Interviewer: The target is a tetratricopeptide repeat protein from Desulfovibrionaceae: MPEVQAIVRYNSEACRAEREGRLDQAMLSLAMALRLAREIDRPLLEAHSKKHMGRIYARAGRPEEAELCFRMALRLRPSGFAGL

The starting nanobody, numbered sequentially, is: QVQLVESGGGLVQAGDSLRLSCAASGLDIEFVFMGWFRQAPGREREFVASISLTGRTDYGTDSVKGRFAISRDNAKNTMYLQMNSLKPEDTAVYYCAARFDLGPSGRLAYWGQGTQVTVSS

Structure prediction before any mutation:
Amino acid sequence: MPEVQAIVRYNSEACRAEREGRLDQAMLSLAMALRLAREIDRPLLEAHSKKHMGRIYARAGRPEEAELCFRMALRLRPSGFAGL
Amino acid sequence: QVQLVESGGGLVQAGDSLRLSCAASGLDIEFVFMGWFRQAPGREREFVASISLTGRTDYGTDSVKGRFAISRDNAKNTMYLQMNSLKPEDTAVYYCAARFDLGPSGRLAYWGQGTQVTVSS
């Protein structure tokens, strides 16, 4: 699926930007991955992006924002598959 | 591509209410810090209100606080400014803005094109 391939590319771009210390660019790439994952109804891919955004907020010294991102990611896990 | 589009401005009389909207595309507002700014002719742009992704709000002056209320609807990807008891001094172009609140690491901000609010006596 070309949409899943695009999500993988956005995630790779985010990791590269993060390694280079460009947290703004990393967040934008993750926002693109997140929106595309939502558009194609892939909640586990959407949750992955939200968790990564949370880690970047934590790295930037924004623990409340990080916690919100982590909480939003947990809401996307199917309730019947808790712990998978 | 991130876009912010303001709407809801117009010409009203003193004492009226208006609700401004800032519709975002290309970016989910639930993950950003957002705000309203305004600029009257011949004056510097001034801060009006902000809302964090955790829902914390702030207002620029005591005159604005209590009359204006910032809010957002993440499902519609839209931020609002409810403006009550409008006064002629509220006349300005109103801009919405968004950024990731990354402290010193964050330099990017996104701005809308503005919407005019005019309050006559």

Designer: All structures and binding outcomes here are computational estimates, and none has been measured.

Interviewer: What does G26D+D101F do to the nanobody?

Designer: Predicted affinity falls. In CDR1, D26 gains a salt bridge with the target's R35. In CDR3, residue 101 gives up its salt bridge with target R62 and packs against target L23, D24, M27, Y57 and A60. The binder's L102 already covers that patch and now loses Y57 and A60, so the two may compete. The starting design remains the reference.

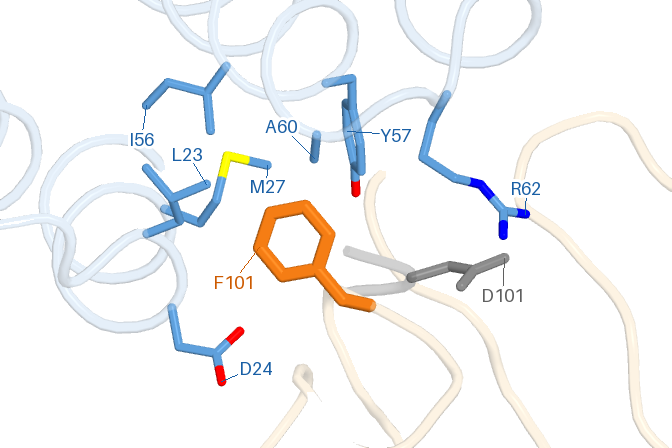
D101F beside target L23, M27, Y57 and R62, with the old side chain gray, the new one orange and target residues blue. Each close-up shows one of several predicted models, with close polar atoms joined by dashes; the text goes by what most predictions agree on, which may be fewer bonds.

Interviewer: And R99F+L102V, both in CDR3?

Designer: The pair is predicted to destabilize the complex severely. Neither residue at 99 makes steady contact with the target. V102 touches the same patch as leucine, but binder S105 and R107 lose contacts. The shorter valine may fit less well, or R99 may support the loop; this candidate cannot separate the two.

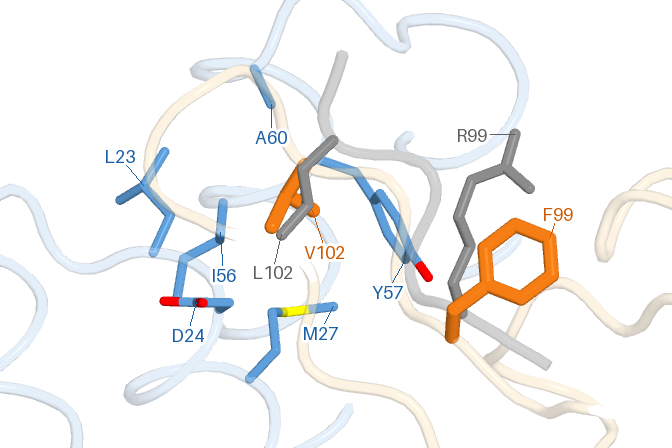
R99F+L102V, with target L23, M27, Y57 and A60.

Interviewer: How about L53P, in CDR2?

Designer: It is far less likely to bind, by the model. The leucine rests against target Y57, E65 and L68, and with proline no reliable binding arrangement emerges. Lost packing or a constrained backbone could matter in this sequence.

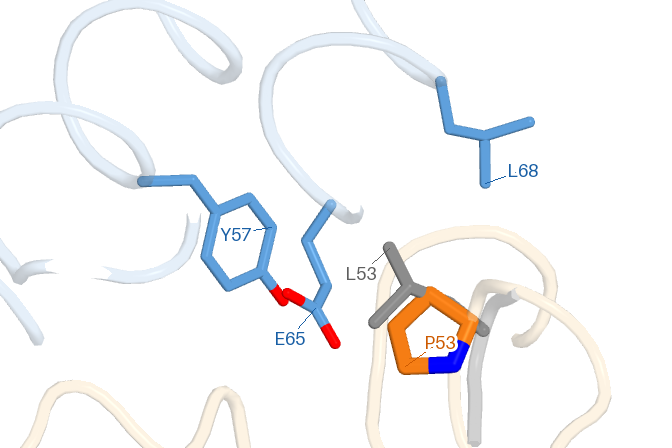
L53P, with target Y57, E65 and L68.

Interviewer: What happens with V32L, in CDR1?

Designer: Predicted affinity rises, and this becomes the reference. Valine only grazes target Y57, and leucine has no lasting target contact, so the contacts don't explain the gain. Better support for the loop is one possibility.

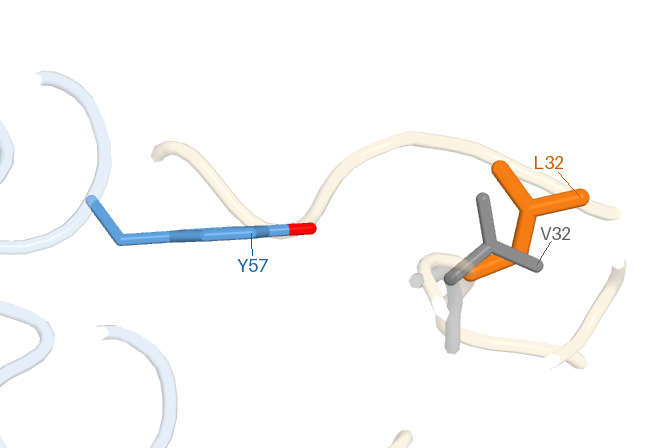
V32L, with target Y57.

Interviewer: On that background, what about F31L+S105Y?

Designer: It is about level by the score, so the reference stays. Leucine at 31 keeps target M53, M72 and the backbone hydrogen bond to Y57, but loses the ring's reach to L34, K50 and C69. In CDR3, Y105 still touches target L23 and adds A60. A loss and a gain may cancel.

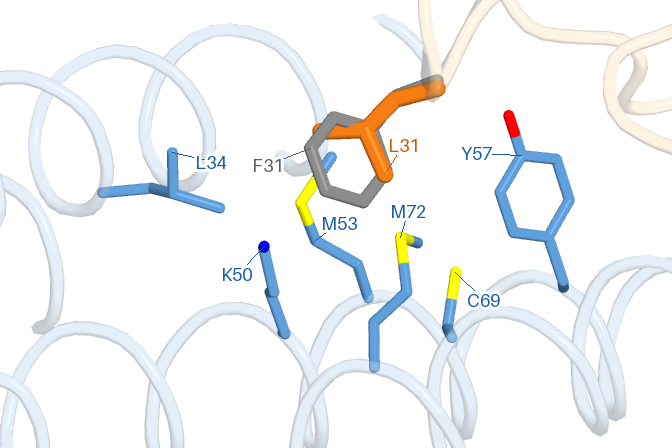
F31L, with target L34, K50, M53, Y57, C69 and M72.

Interviewer: And L53P+R107Y?

Designer: Predicted affinity is essentially unchanged, and neither change is kept. P53 retains only target E65, and Y107 loses a backbone hydrogen bond to target D24. Meanwhile, binder V2 picks up target M32, and binder D28 picks up A31 and L34, suggesting a compensating shift. Proline is therefore tolerable here, though whether L32 or Y107 permits it is unclear.

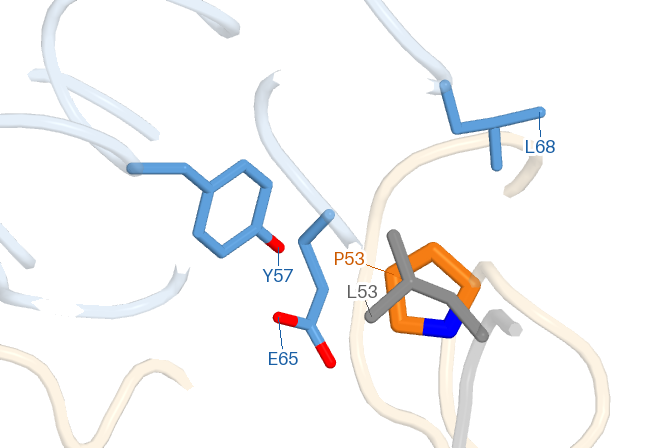
L53P, with target Y57, E65 and L68.

Interviewer: What comes of D28L+D101N?

Designer: It is computed to be unfavorable. Both aspartates formed salt bridges, D28 with target R38 and D101 with target R62. The new leucine lies against target L34, R35 and R38, and the asparagine keeps a backbone hydrogen bond to R62. These neutral contacts probably don't replace the charge pairs.

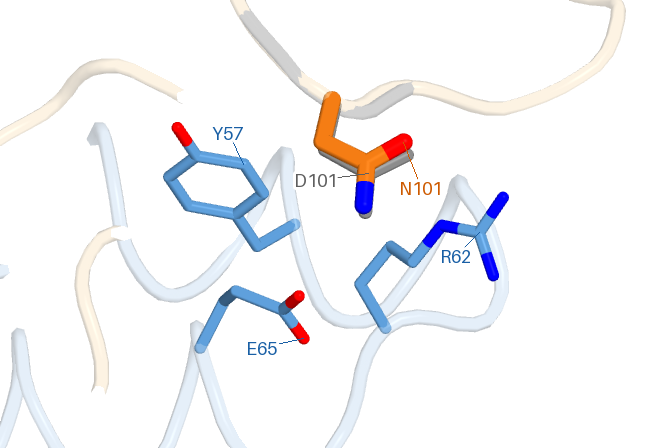
D101N, with target Y57, R62 and E65.

Interviewer: What about G103P, in CDR3?

Designer: It is inferior by the score. Glycine scarcely reaches target R62, whereas proline presses against both A60 and R62. However, binder L102 loses target D24 and A60, and binder S105 loses L23. The rigid ring may pull its neighbors out of position.

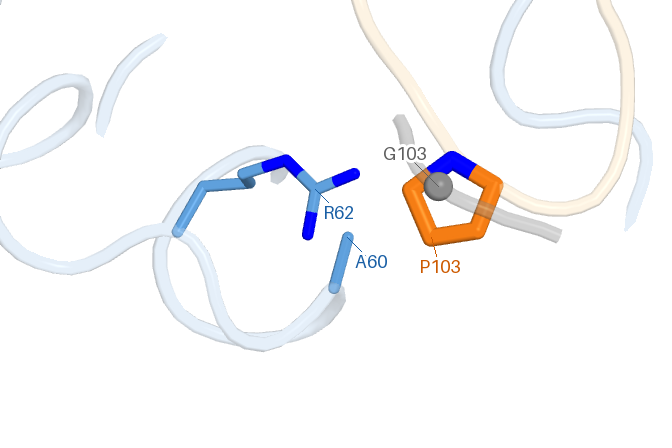
G103P, with target A60 and R62.

Interviewer: And D101S on its own?

Designer: Predicted affinity falls. Serine hydrogen-bonds to target R62 and removes a negative charge near target E65, but it cannot form the salt bridge. Binder R56 also loses its bridge to E65. This single change suggests that the aspartate is worth having despite the nearby repulsion.

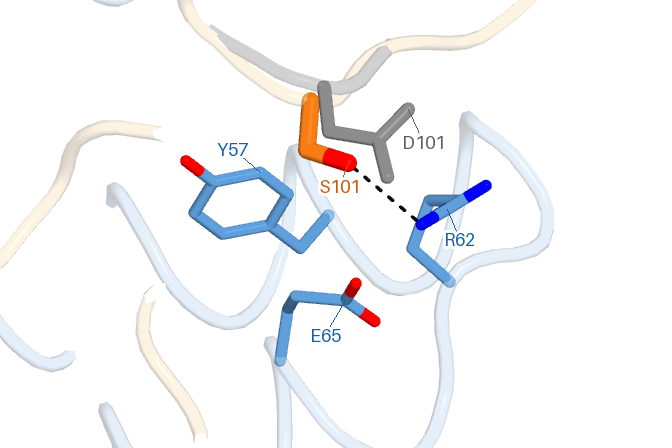
D101S, with target Y57, R62 and E65.

Interviewer: How does L27N fare, in CDR1?

Designer: It is predicted to destabilize the complex greatly, leaving no dependable pose. The leucine only brushes target L28, A31, M32 and R35, which hardly explains so large an effect. Its hydrophobic side chain may help organize CDR1.

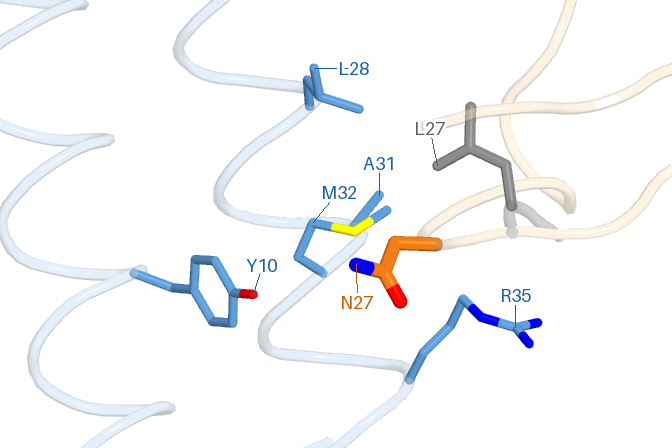
L27N laid onto the earlier design's pose, with target L28, A31, M32 and R35.

Interviewer: What about D28I+L108W?

Designer: By the model, binding becomes much less likely. I28 trades the salt bridge with target R38 for packing against L34, R35 and R38. In CDR3, L108 touched target D24 and made a backbone hydrogen bond to it, while tryptophan keeps neither contact. Binder R107 loses its bond to D24 too. Either change could be responsible.

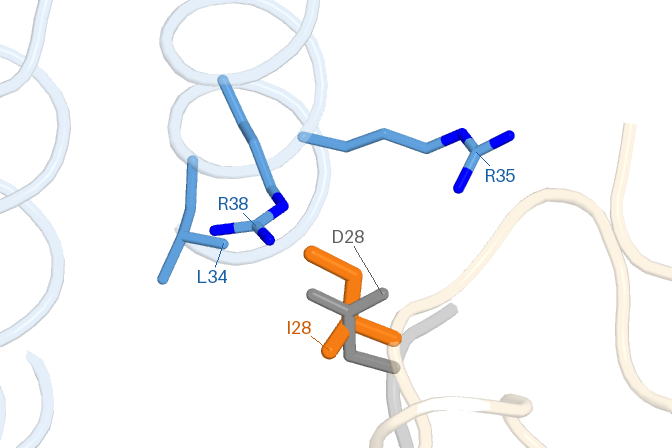
D28I, with target L34, R35 and R38.

Interviewer: And L27E+F100W?

Designer: That is computed to be strongly unfavorable, with no trustworthy pose. Binder F100 sat against target M27 and L28, where tryptophan may be too bulky. But position 27 again exchanges its lightly touching leucine for a polar residue, which could be enough by itself.

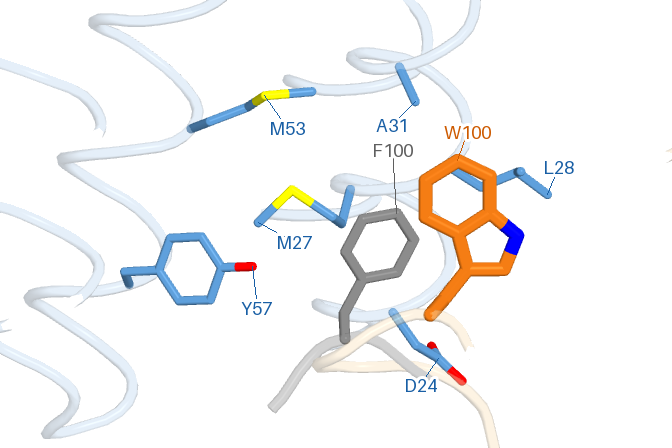
F100W, with target M27, L28, A31 and Y57.

Interviewer: What does R56Y do in CDR2?

Designer: Predicted affinity drops. The arginine forms salt bridges with target E64 and E65, while tyrosine finds no stable contact. This acidic stretch of helix appears to want a positive partner.

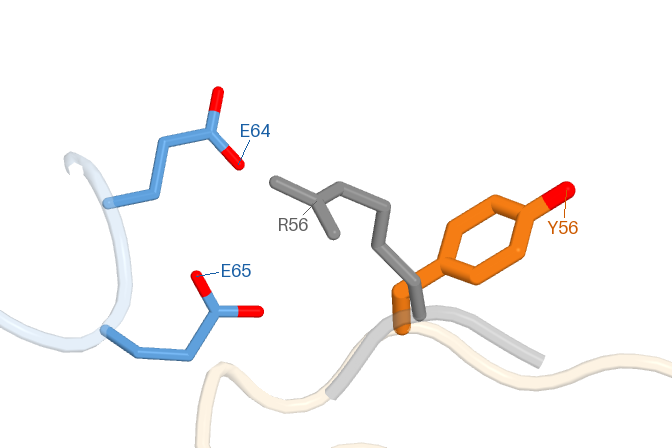
R56Y, with target E64 and E65.

Interviewer: How about P104S+G106S, in CDR3?

Designer: The pair is predicted to stabilize the complex, and it joins V32L in the reference. Position 104 has no steady target contact before or after, and 106 still just skims target D24. Contacts offer no explanation. The loop may adopt its bound shape more easily, but neither serine can be credited alone.

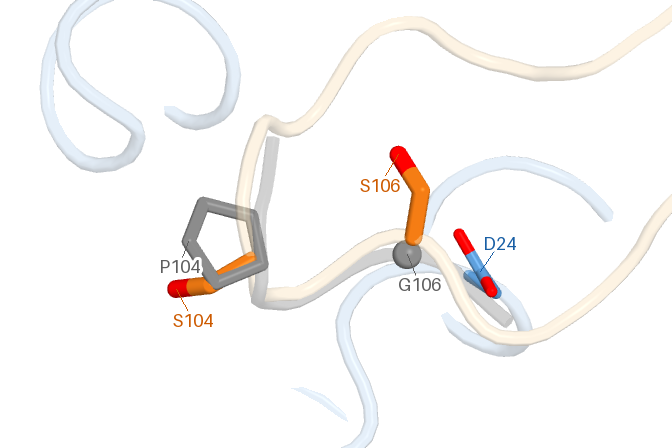
P104S+G106S, with target D24.

Interviewer: From there, what about D28R?

Designer: It is far inferior by the score. In this reference, binder D28 bridges both R35 and R38 on the target. Arginine loses both bridges and puts a positive charge beside R38, so attraction presumably turns into repulsion.

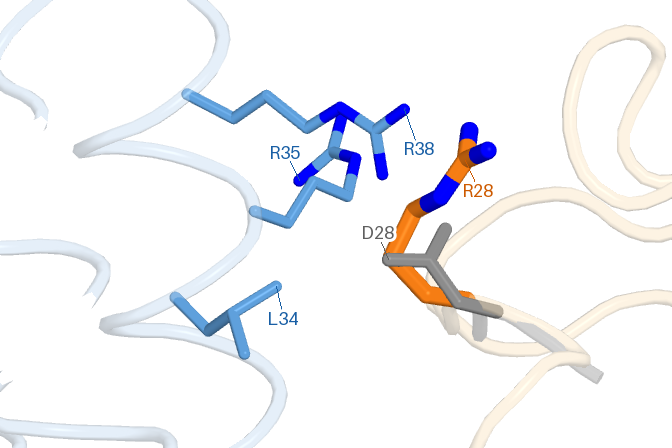
D28R, with target L34, R35 and R38.

Interviewer: And D101N+G103N?

Designer: Predicted affinity falls sharply. N103 adds hydrogen bonds to target R62 and the backbone of A60, where glycine had almost no contact. Yet N101 loses the salt bridge to R62, binder R56 loses its bridge to E65, and binder S105 leaves L23. The added hydrogen bonds apparently don't cover those losses.

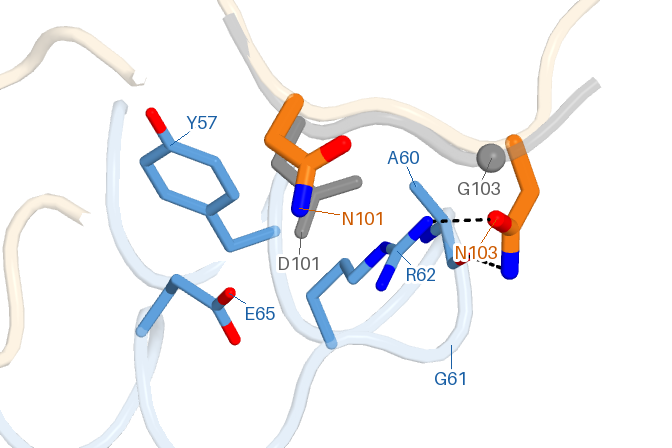
D101N+G103N, with target A60, R62 and E65.

Interviewer: What happens with G26S+D101F?

Designer: It is much less likely to bind, by the model. Like glycine, S26 hardly touches target M32 and R35. This time F101 lies against target R62, with no salt bridge, and binder R56 again loses its bridge to E65. That fits the other replacements of D101, although the serine may contribute.

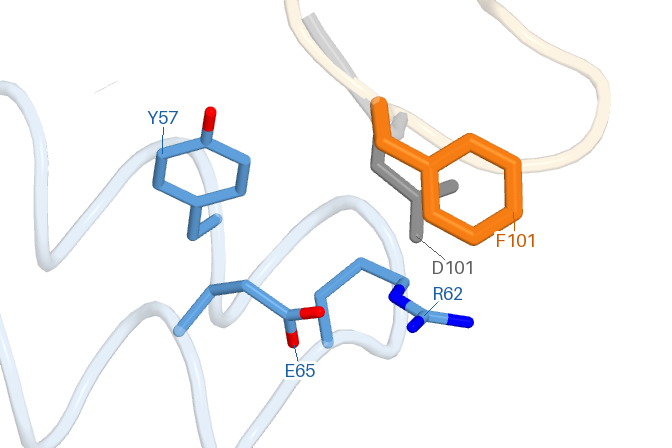
D101F, with target Y57, R62 and E65.

Interviewer: Which design comes out best overall?

Designer: The one carrying V32L+P104S+G106S, which is far superior to the start by the score and has a confidently predicted interface. Its sequence is: QVQLVESGGGLVQAGDSLRLSCAASGLDIEFLFMGWFRQAPGREREFVASISLTGRTDYGTDSVKGRFAISRDNAKNTMYLQMNSLKPEDTAVYYCAARFDLGSSSRLAYWGQGTQVTVSS

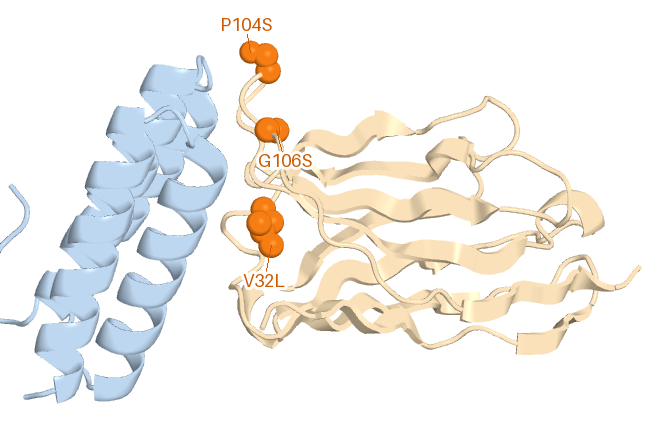
The final complex, with the target pale blue, the binder pale orange and the changed side chains as orange spheres.

Interviewer: So what does this target want from a binder?

Designer: The predictions favor matched charges around hydrophobic packing. The binder's acidic D28 and E30 face target R35, R38 and K50, its D101 pairs with R62, and its basic R56 meets E64 and E65. Hydrophobic side chains carry the packing: binder F31 against target M53 and M72, L53 against Y57 and L68, F100 against M27 and L28, and L102 across the patch around L23 and Y57. Positions 31 and 53 show some tolerance when changed alongside others. The backbone at binder 107 and 108 holds target D24.

The predictions argue against neutralizing or reversing the charges at binder 28, 56 and 101, making 27 polar, or replacing G103, even when new contacts appear. They favor leucine at 32 and the serine pair at 104 and 106, which make little direct contact and may help by shaping the loops.